A nanobody against a fungal lytic cellulose monooxygenase

The starting design is a 116-residue nanobody (VHH) set against surface loops of a C4-dehydrogenating lytic cellulose monooxygenase from Dikarya. All structures and binding outcomes described here are computed predictions, not measurements.

Target sequence: MHLSSVALGLGLAASVAQGHYVYPGLTSGSVRTPAWTHVRRTVDMYNMAPVQDVTTTAIRCNVDPAFSTKEILTVQAGTEVGFWMQSGISHTGPLFFYLAKVPAGQTAATWDGSGSVWFKIYEEKANTGGSVSWPNAGTSNPKVTLPKSLPNGDYLLRVEHIAMHGAYTLNGAQHYLACGQITVTGGGSGTPGPLVSFPGAYKPTDPGILYNMYASDKTYINPGPKIWLG

Starting design: EVQLVESGGGLVQPGRSLTLSCAASGFLEDFAFVGWYRQAPGKQRELVAAIVLKQPFYADSVKGRFTISRDNAKNSIYLQMNSLRPEDTALYYCAAIRIGDSYDYWGQGTQVTVSS

Folding the sequences together gives this model.
């Protein structure tokens, strides 16, 4: 279909980007932040293209360097925080949440998230009793409960959905991810870990990344570190 | 502590077949990834074929011609290469990875040359 043909309909951008998605803002209770005010604007917001090369810096937060996200959302440990989406998750694959605690001297709005600083707080088990599936299908508000023992301070909150429909080729998995800027209050004295880096935590050949969802053996092993439950 | 040793390379004519073997000195069944890479002179190393858990994967350039297999009882990984072409000429490496390990195990390579 030529672009001029698509221009005749109000669904023009949606038909080109159908099946791709971004996470423009955060949610906490009844709060929904405006687009790209508390979530770092991702390179894929223009064409909604996913990250596929897990060895590049894009795998961390996929940040559009031309845009500066300034706001930080205060949230309480032990409560739900999430991302809103316009269209929702449309591909089959797992959903993850990671946190990285911002070091002294920086804020969630200024820090780049470099180093072995990331820990996983949410992962899902694949349903393999038929066509492989994950519980996140169709959600437009992926969310996670922050562990109550999470130490207070500034964090980057990384949401990631990995679409598996093309993951049967090297670098065929599609990573839809973004980083929100939060300050955690009301937490505790937990010791988050294991800590990993992005890039670093994933290999292109990990069984959770190089994966044929159409094969008869549907065994799936989540990529990245063990989950921290607080 | 695991050593990988490739064998079976050589000079072959186009259209012929060759089987590469990779013998492991440790317990191969503990590895989530086993695979074959190749590197032609002046080019980057590329994945040719792999078994990830129980699933086989192939580069597009070799699909239908190459078959990877593993025999855990013999601690060995094989690459059956059929219908060889001059562009398959390369140094072939065996590799293995455990889940969670930061270290990849590599062999030293075996040369395959496809020419008249």
């Amino acid at each position: 279909m030529h672009l001029s043909s698509v221009a005749l309909g109000l669904g023009l951008a949606a038909s080109v980007a159908q099946g791709h998605y971004v996470y423009p803002g955060l949610t906490s209770g009844s709060v929904r932040t405006p687009a790209w005010t508390h979530v770092r604007r991702t390179v894929d917001m223009y064409n909604m293209a996913p990250v596929q090369d897990v060895t590049t810096t894009a795998i961390r937060c996929n940040v559009d360097p031309a845009f500066s996200t300034k706001e930080i959302l205060t949230v309480q440990a032990g409560t739900e925080v999430g991302f809103w989406m316009q269209s929702g998750i449309s591909h089959t694959g797992p959903l993850f949440f990671y946190l990285a605690k911002v070091p002294a001297g920086q804020t969630a709005a200024t820090w780049d998230g470099s180093g072995s600083v990331w820990f996983k707080i949410y992962e899902e088990k694949a349903n393999t009793g038929g066509s492989v599936s994950w519980p996140n299908a169709g959600t437009s508000n992926p969310k996670v409960t922050l562990p109550k023992s999470l130490p207070n301070g500034d964090y980057l909150l990384r949401v990631e959905h990995i679409a598996m429909h093309g993951a049967y080729t090297l670098n065929g998995a599609q990573h839809y991810l973004a980083c929100g800027q939060i300050t955690v209050t009301g937490g505790g004295s937990g010791t988050p870990g294991p800590l990993v880096s992005f890039p670093g935590a994933y290999k292109p050949t990990d069984p959770g990344i190089l994966y044929n969802m159409y094969a008869s053996d549907k065994t799936y092993i989540n990529p990245g570190p063990k989950i921290w439950l607080g | 502590e695991v050593q990988l040793v490739e064998s079976g390379g050589g000079l072959v004519q186009p259209g012929r077949s060759l089987t590469l073997s990779c013998a492991a000195s440790g317990f191969l069944e503990d590895f989530a990834f086993v695979g074959w890479y190749r590197q032609a002179p002046g080019k980057q190393r590329e994945l040719v074929a792999a078994i990830v858990l129980k699933q086989p994967f192939y580069a597009d350039s070799v699909k239908g011609r190459f078959t990877i297999s593993r025999d855990n009882a013999k601690n060995s990984i094989y690459l059956q290469m059929n219908s060889l072409r001059p562009e398959d000429t390369a140094l072939y490496y065996c590799a293995a990875i455990r889940i969670g390990d930061s270290y990849d195990y590599w062999g030293q390579g075996t040369q395959v040359t496809v020419s008249s």

Numbering runs sequentially along each chain and follows no antibody scheme. The binder's CDR2 supplies much of the interface: V52 lies against target P207 and L210, L53 against P207 and I221, and F57 against Y168, L210, Y211 and N212. Binder K54 forms a salt bridge with target D217, while Q55 rests on target Y211, N212 and A215 and hydrogen bonds to the backbone of N212 and D217. Elsewhere, F33 of CDR1 meets target T205, and framework L47 meets target L170. CDR3 engages target K203 through a backbone hydrogen bond from D101 and a salt bridge from D104. Each step mutates the best design so far, called the parent sequence.

Step 1. K54Y+D101W, within the binding region of the nanobody, is predicted to strongly disfavor binding. In the parent, K54 pairs with target D217 and the backbone of D101 bonds to target K203. Both charged residues become bulky aromatics, and the variant cannot be placed reliably on the target. Loss of the salt bridge or the added bulk may be responsible, and the parent is kept.

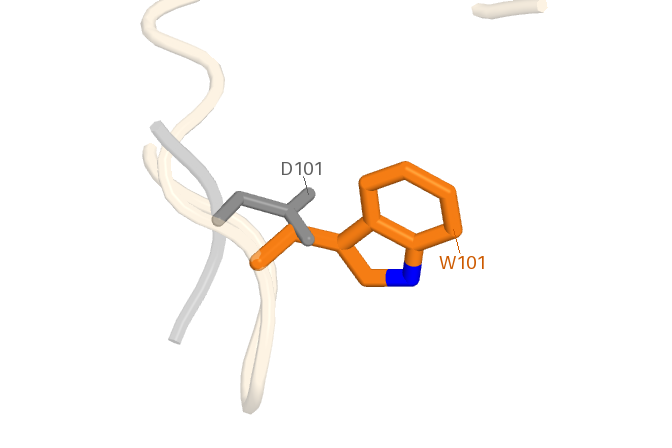
D101W laid onto the parent's pose, with no target residue near enough to draw; close-ups show old side chains in gray, new ones in orange and target residues in blue. Here and below, any dashes link polar atoms that lie close in one sampled model; some don't hold up in repeat predictions, and the text doesn't count them.

Step 2. Binding is examined for K54N+S102I, and the computed result is a large loss relative to the parent sequence. Asparagine is shorter than lysine and has no charge to offer target D217, while isoleucine adds a hydrophobic group where CDR3's S102 only grazes target K203. No dependable pose emerges, and neither mutation is retained. This second loss involving K54 suggests that the lysine matters, without isolating it.

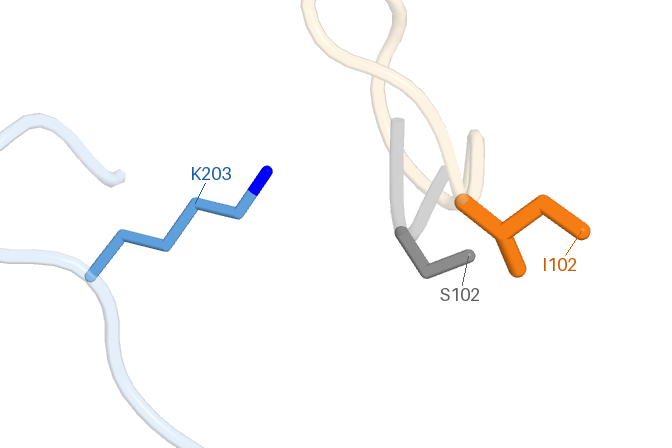
S102I laid onto the parent's pose, beside target K203.

Step 3. Swapping in Q55E+I97L+I99L is expected to leave the nanobody a much weaker binder. Glutamate keeps the shape of Q55 but cannot donate a side-chain hydrogen bond to the target backbone, and it brings negative charge near target D217. The two CDR3 isoleucines make only glancing contacts, I97 with target K203 and T205 and I99 with I221. That makes Q55E a plausible cause, although the variant's own contacts are uncertain. The parent stands.

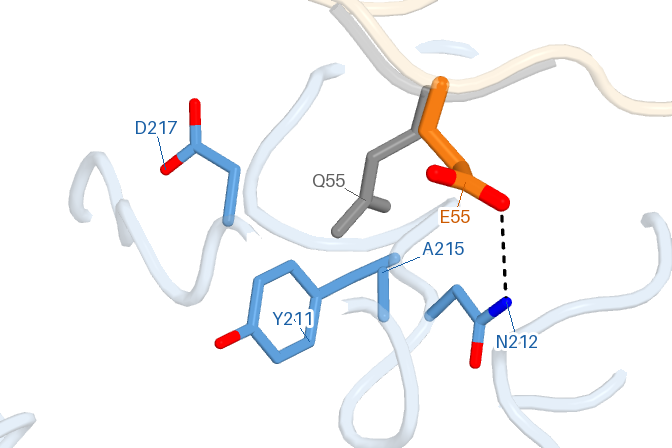
Q55E with target Y211, N212, A215 and D217.

Step 4. In models of the complex, L53F+I99V binds far less favorably than the parent sequence. Binder L53 fits against target P207 and I221, where a larger, rigid ring may be hard to accommodate. Valine also shortens a side chain that scarcely reaches target I221. With no clear placement for the variant, both explanations remain open, and the pair is dropped.

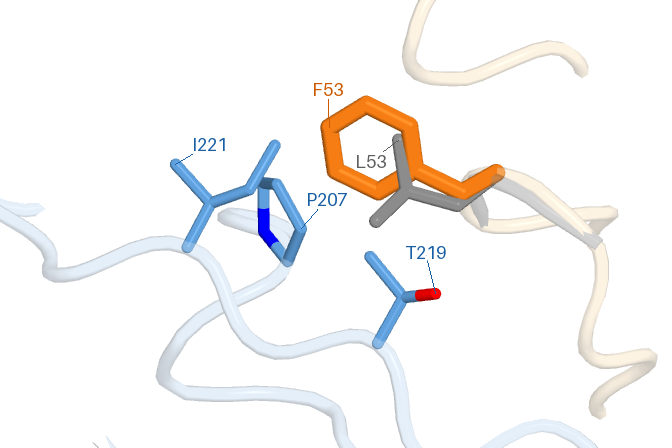
L53F laid onto the parent's pose, with target P207, T219 and I221.

Step 5. F33Q+V52S in the binding loops weighs heavily against predicted binding. The parent covers target T205 with F33 and target P207 and L210 with V52. Both replacements are smaller and more polar, so they probably cover this patch less well and cost more to remove from water. The binding geometry becomes uncertain, and the parent is unchanged.

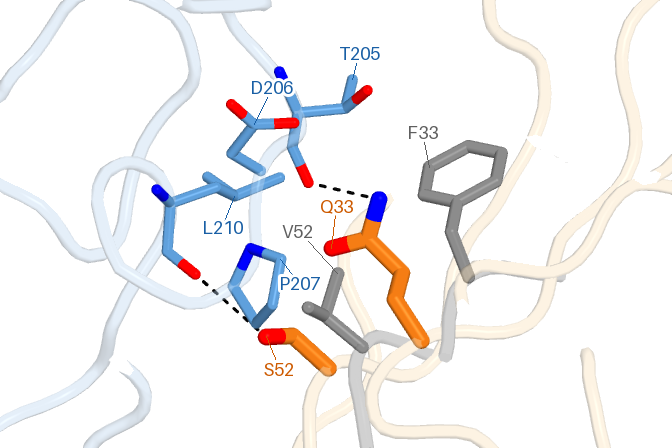
F33Q and V52S with target T205, D206, P207 and L210.

Step 6. For F33H+Q55Y, the prediction is a large loss of binding relative to the parent sequence. Histidine offers target T205 a smaller, more polar ring, and tyrosine puts a broad ring where the glutamine bonds to the backbone of target N212 and D217. Either could disturb the fit, but the model gives no trustworthy arrangement to inspect. Both are discarded.

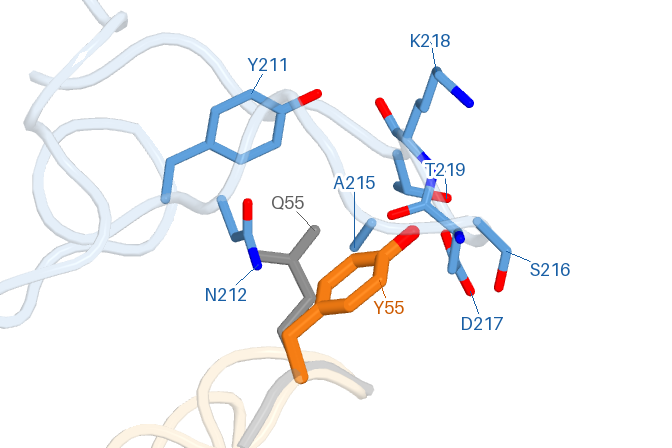
Q55Y laid onto the parent's pose, with target Y211, N212 and A215 through T219.

Step 7. Introducing V52I+L53R+F57I is predicted to make a much weaker binder. Three hydrophobic CDR2 contacts change together: position 52 grows beside target P207 and L210, position 53 brings a charge to P207 and I221, and position 57 loses the ring that spans Y168, L210, Y211 and N212. The variant finds no convincing pose, plausibly because this surface needs matching shape as well as nonpolar character. The parent remains.

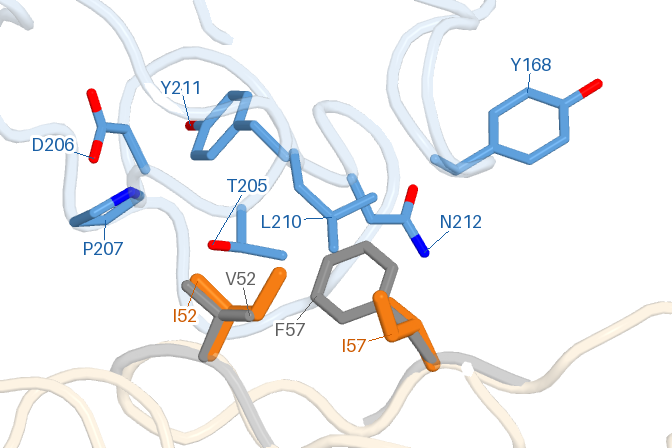
V52I and F57I laid onto the parent's pose, with target residues including Y168, P207, L210 and Y211.

Step 8. In the modelled complex, A32S binds far more favorably than the parent sequence. The CDR1 alanine only brushes target P207, whereas serine sits against it. As the sole mutation, it earns the credit. No new hydrogen bond to the target appears, so a snugger fit around the proline is a reasonable inference, though it hardly explains so large a gain. A32S is carried forward.

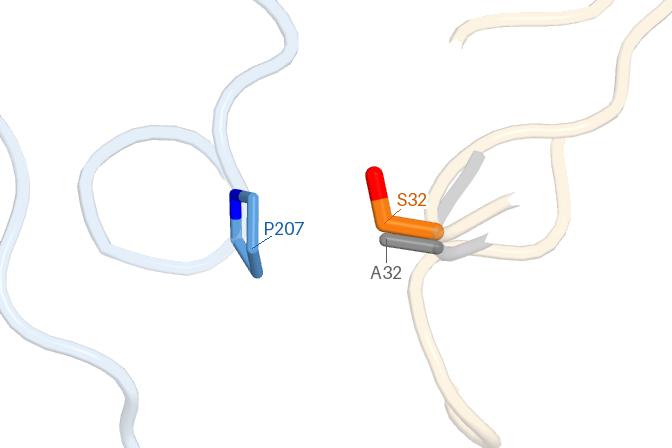
A32S beside target P207.

Step 9. Q55Y, alone within CDR2, strongly disfavors binding in the prediction. The parent's glutamine lies along target Y211, N212 and A215 and bonds to the target backbone, while the tyrosine variant has no reliable placement. The ring probably fits poorly where a slim amide reaches the main chain. This mutation could also account for step 6, which leaves the effect of F33H unresolved. The parent keeps Q55.

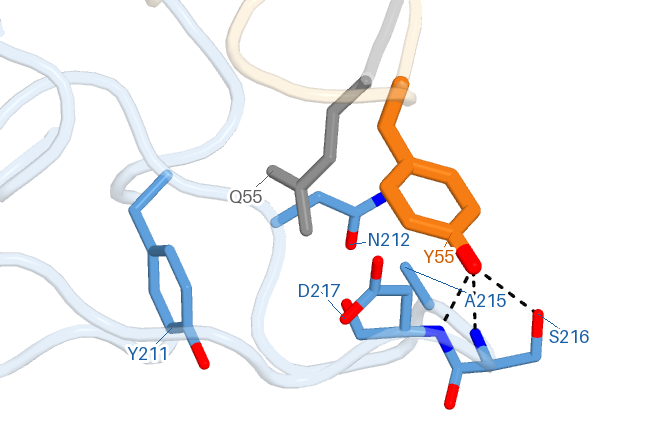
Q55Y with target Y211, N212, A215, S216 and D217.

Step 10. When Q55N+I99W+S102K is examined, the computed result is a gain in binding over the parent sequence. N55 keeps the hydrogen bond to the backbone of target D217 but gives up the glutamine's other contacts. Binder I99, which in this parent rests on target P207 and I221, becomes a tryptophan that also reaches D206 and P223. K102, like the serine before it, only skims target K203. The wider tryptophan contact may help, but no mutation can be credited separately. All three enter the parent.

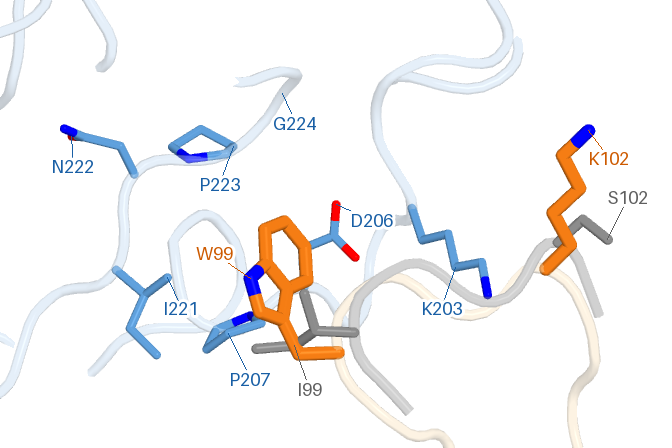
I99W and S102K with target K203, D206, P207 and I221 through G224.

Step 11. Swapping in F33H+N55D+I97M is expected to weaken binding greatly. Binder F33 and I97 both lean on target T205 in the parent, so two contacts with that threonine change at once. Aspartate at 55 removes the amide donor and sets a negative charge near target D217, echoing step 3. Repulsion is possible, but the pose is too uncertain to confirm it, and the set is rejected.

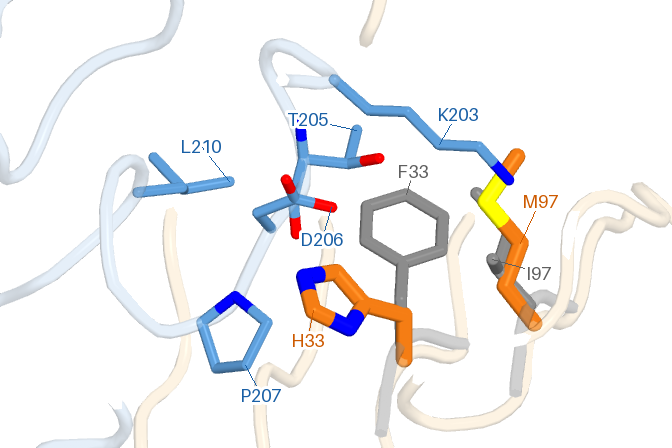
F33H and I97M laid onto the parent's pose, with target K203, T205, D206, P207 and L210.

Step 12. Modelled with the target, F33H+N55G+F57D binds far less favorably than the parent sequence. Besides altering the ring over target T205, it deletes the amide near target D217 and puts a small carboxylate where F57 meets target Y168, L210, Y211 and N212. Losing that aromatic contact is probably costly, although the effects cannot be separated and no well-defined complex results. The parent is retained.

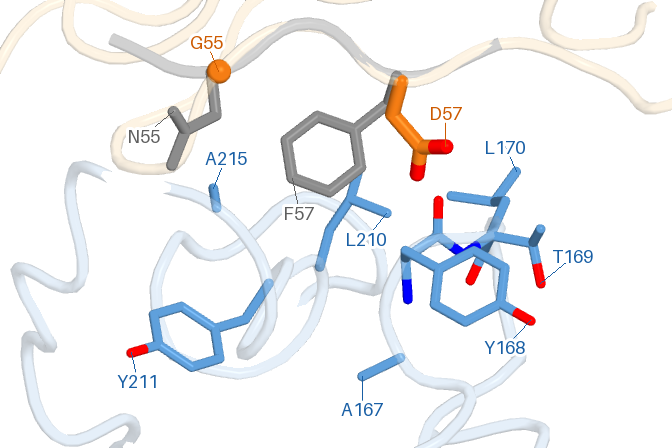
N55G and F57D laid onto the parent's pose, with target residues including Y168, L210, Y211 and A215.

Step 13. V52A+L53F+D101T within the binding region is computed to disfavor binding sharply. Alanine offers less surface to target P207 and L210, and phenylalanine may crowd target P207 and I221, as suspected in step 4. Binder D101 bonds to target K203 through its backbone, which threonine could also do, but the complementary charge is lost. The new contacts cannot be established, and none of these mutations is kept.

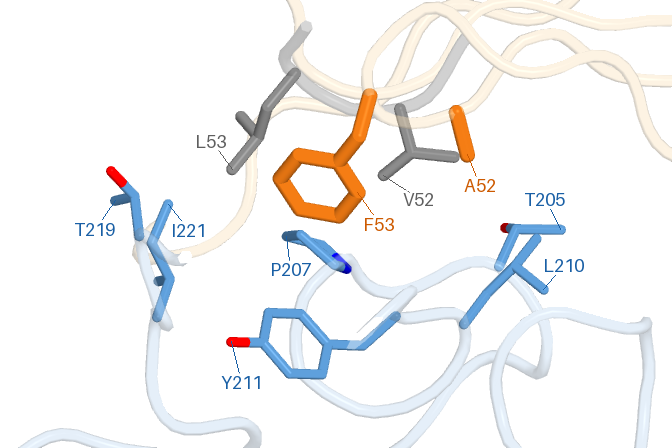
V52A and L53F with target T205, P207, L210, Y211, T219 and I221.

Step 14. For I97N+W99I, the predicted result is a gain in binding over the parent sequence. Where I97 simply rests on target T205, N97 hydrogen bonds to it and also lies against target K203. Isoleucine returns at 99, keeping contact with target P207 and I221 while giving up D206 and P223. The new polar contact may drive the gain, and the tryptophan's extra reach appears dispensable in this setting. Both mutations are carried forward.

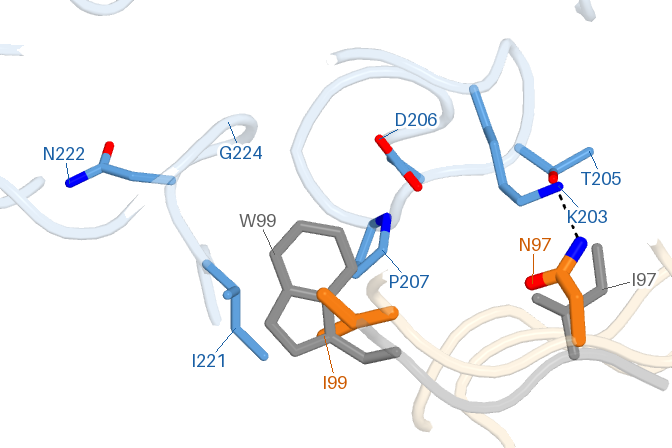
I97N and W99I with target residues including K203, T205, D206, P207 and I221.

The best design overall is the product of step 14. It differs from the start by A32S+Q55N+I97N+S102K and is predicted to bind far better, with a confidently modelled interface.

Final design: EVQLVESGGGLVQPGRSLTLSCAASGFLEDFSFVGWYRQAPGKQRELVAAIVLKNPFYADSVKGRFTISRDNAKNSIYLQMNSLRPEDTALYYCAANRIGDKYDYWGQGTQVTVSS

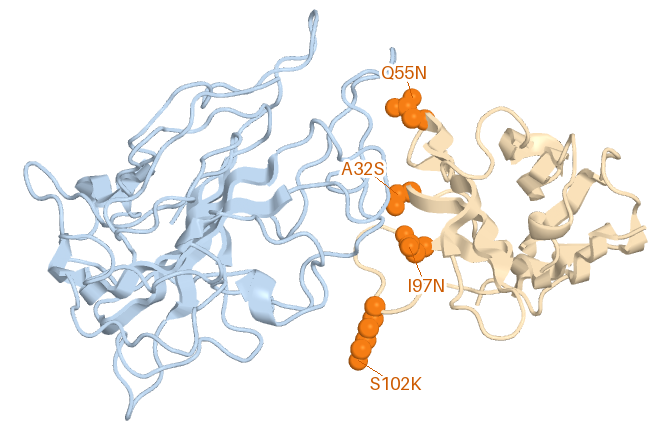
The whole final complex, with the target in pale blue, the binder in pale orange and side chains that differ from the start as orange spheres.

Against this target, the predictions favor a closely fitted hydrophobic center. Binder V52, L53 and I99 supply aliphatic side chains around target P207, L210 and I221, while F57 lays a ring against target Y168 and Y211, F33 covers T205 and L47 meets L170. Serine at binder position 32, beside target P207, is the only gain traced to a single mutation.

Around that center, the predictions favor polar partners: an amide at binder position 55 for the backbone of target D217, asparagine at 97 for target T205, and the backbone of D101 for target K203. Binder K54 stays against target D217, though the final model shows no salt bridge there. Tyrosine at 55 is the clearest thing to avoid. On the weaker evidence of combined mutations, the predictions also disfavor acids at 55, bulky or charged residues at 53, and replacement of F33, V52, K54 or F57.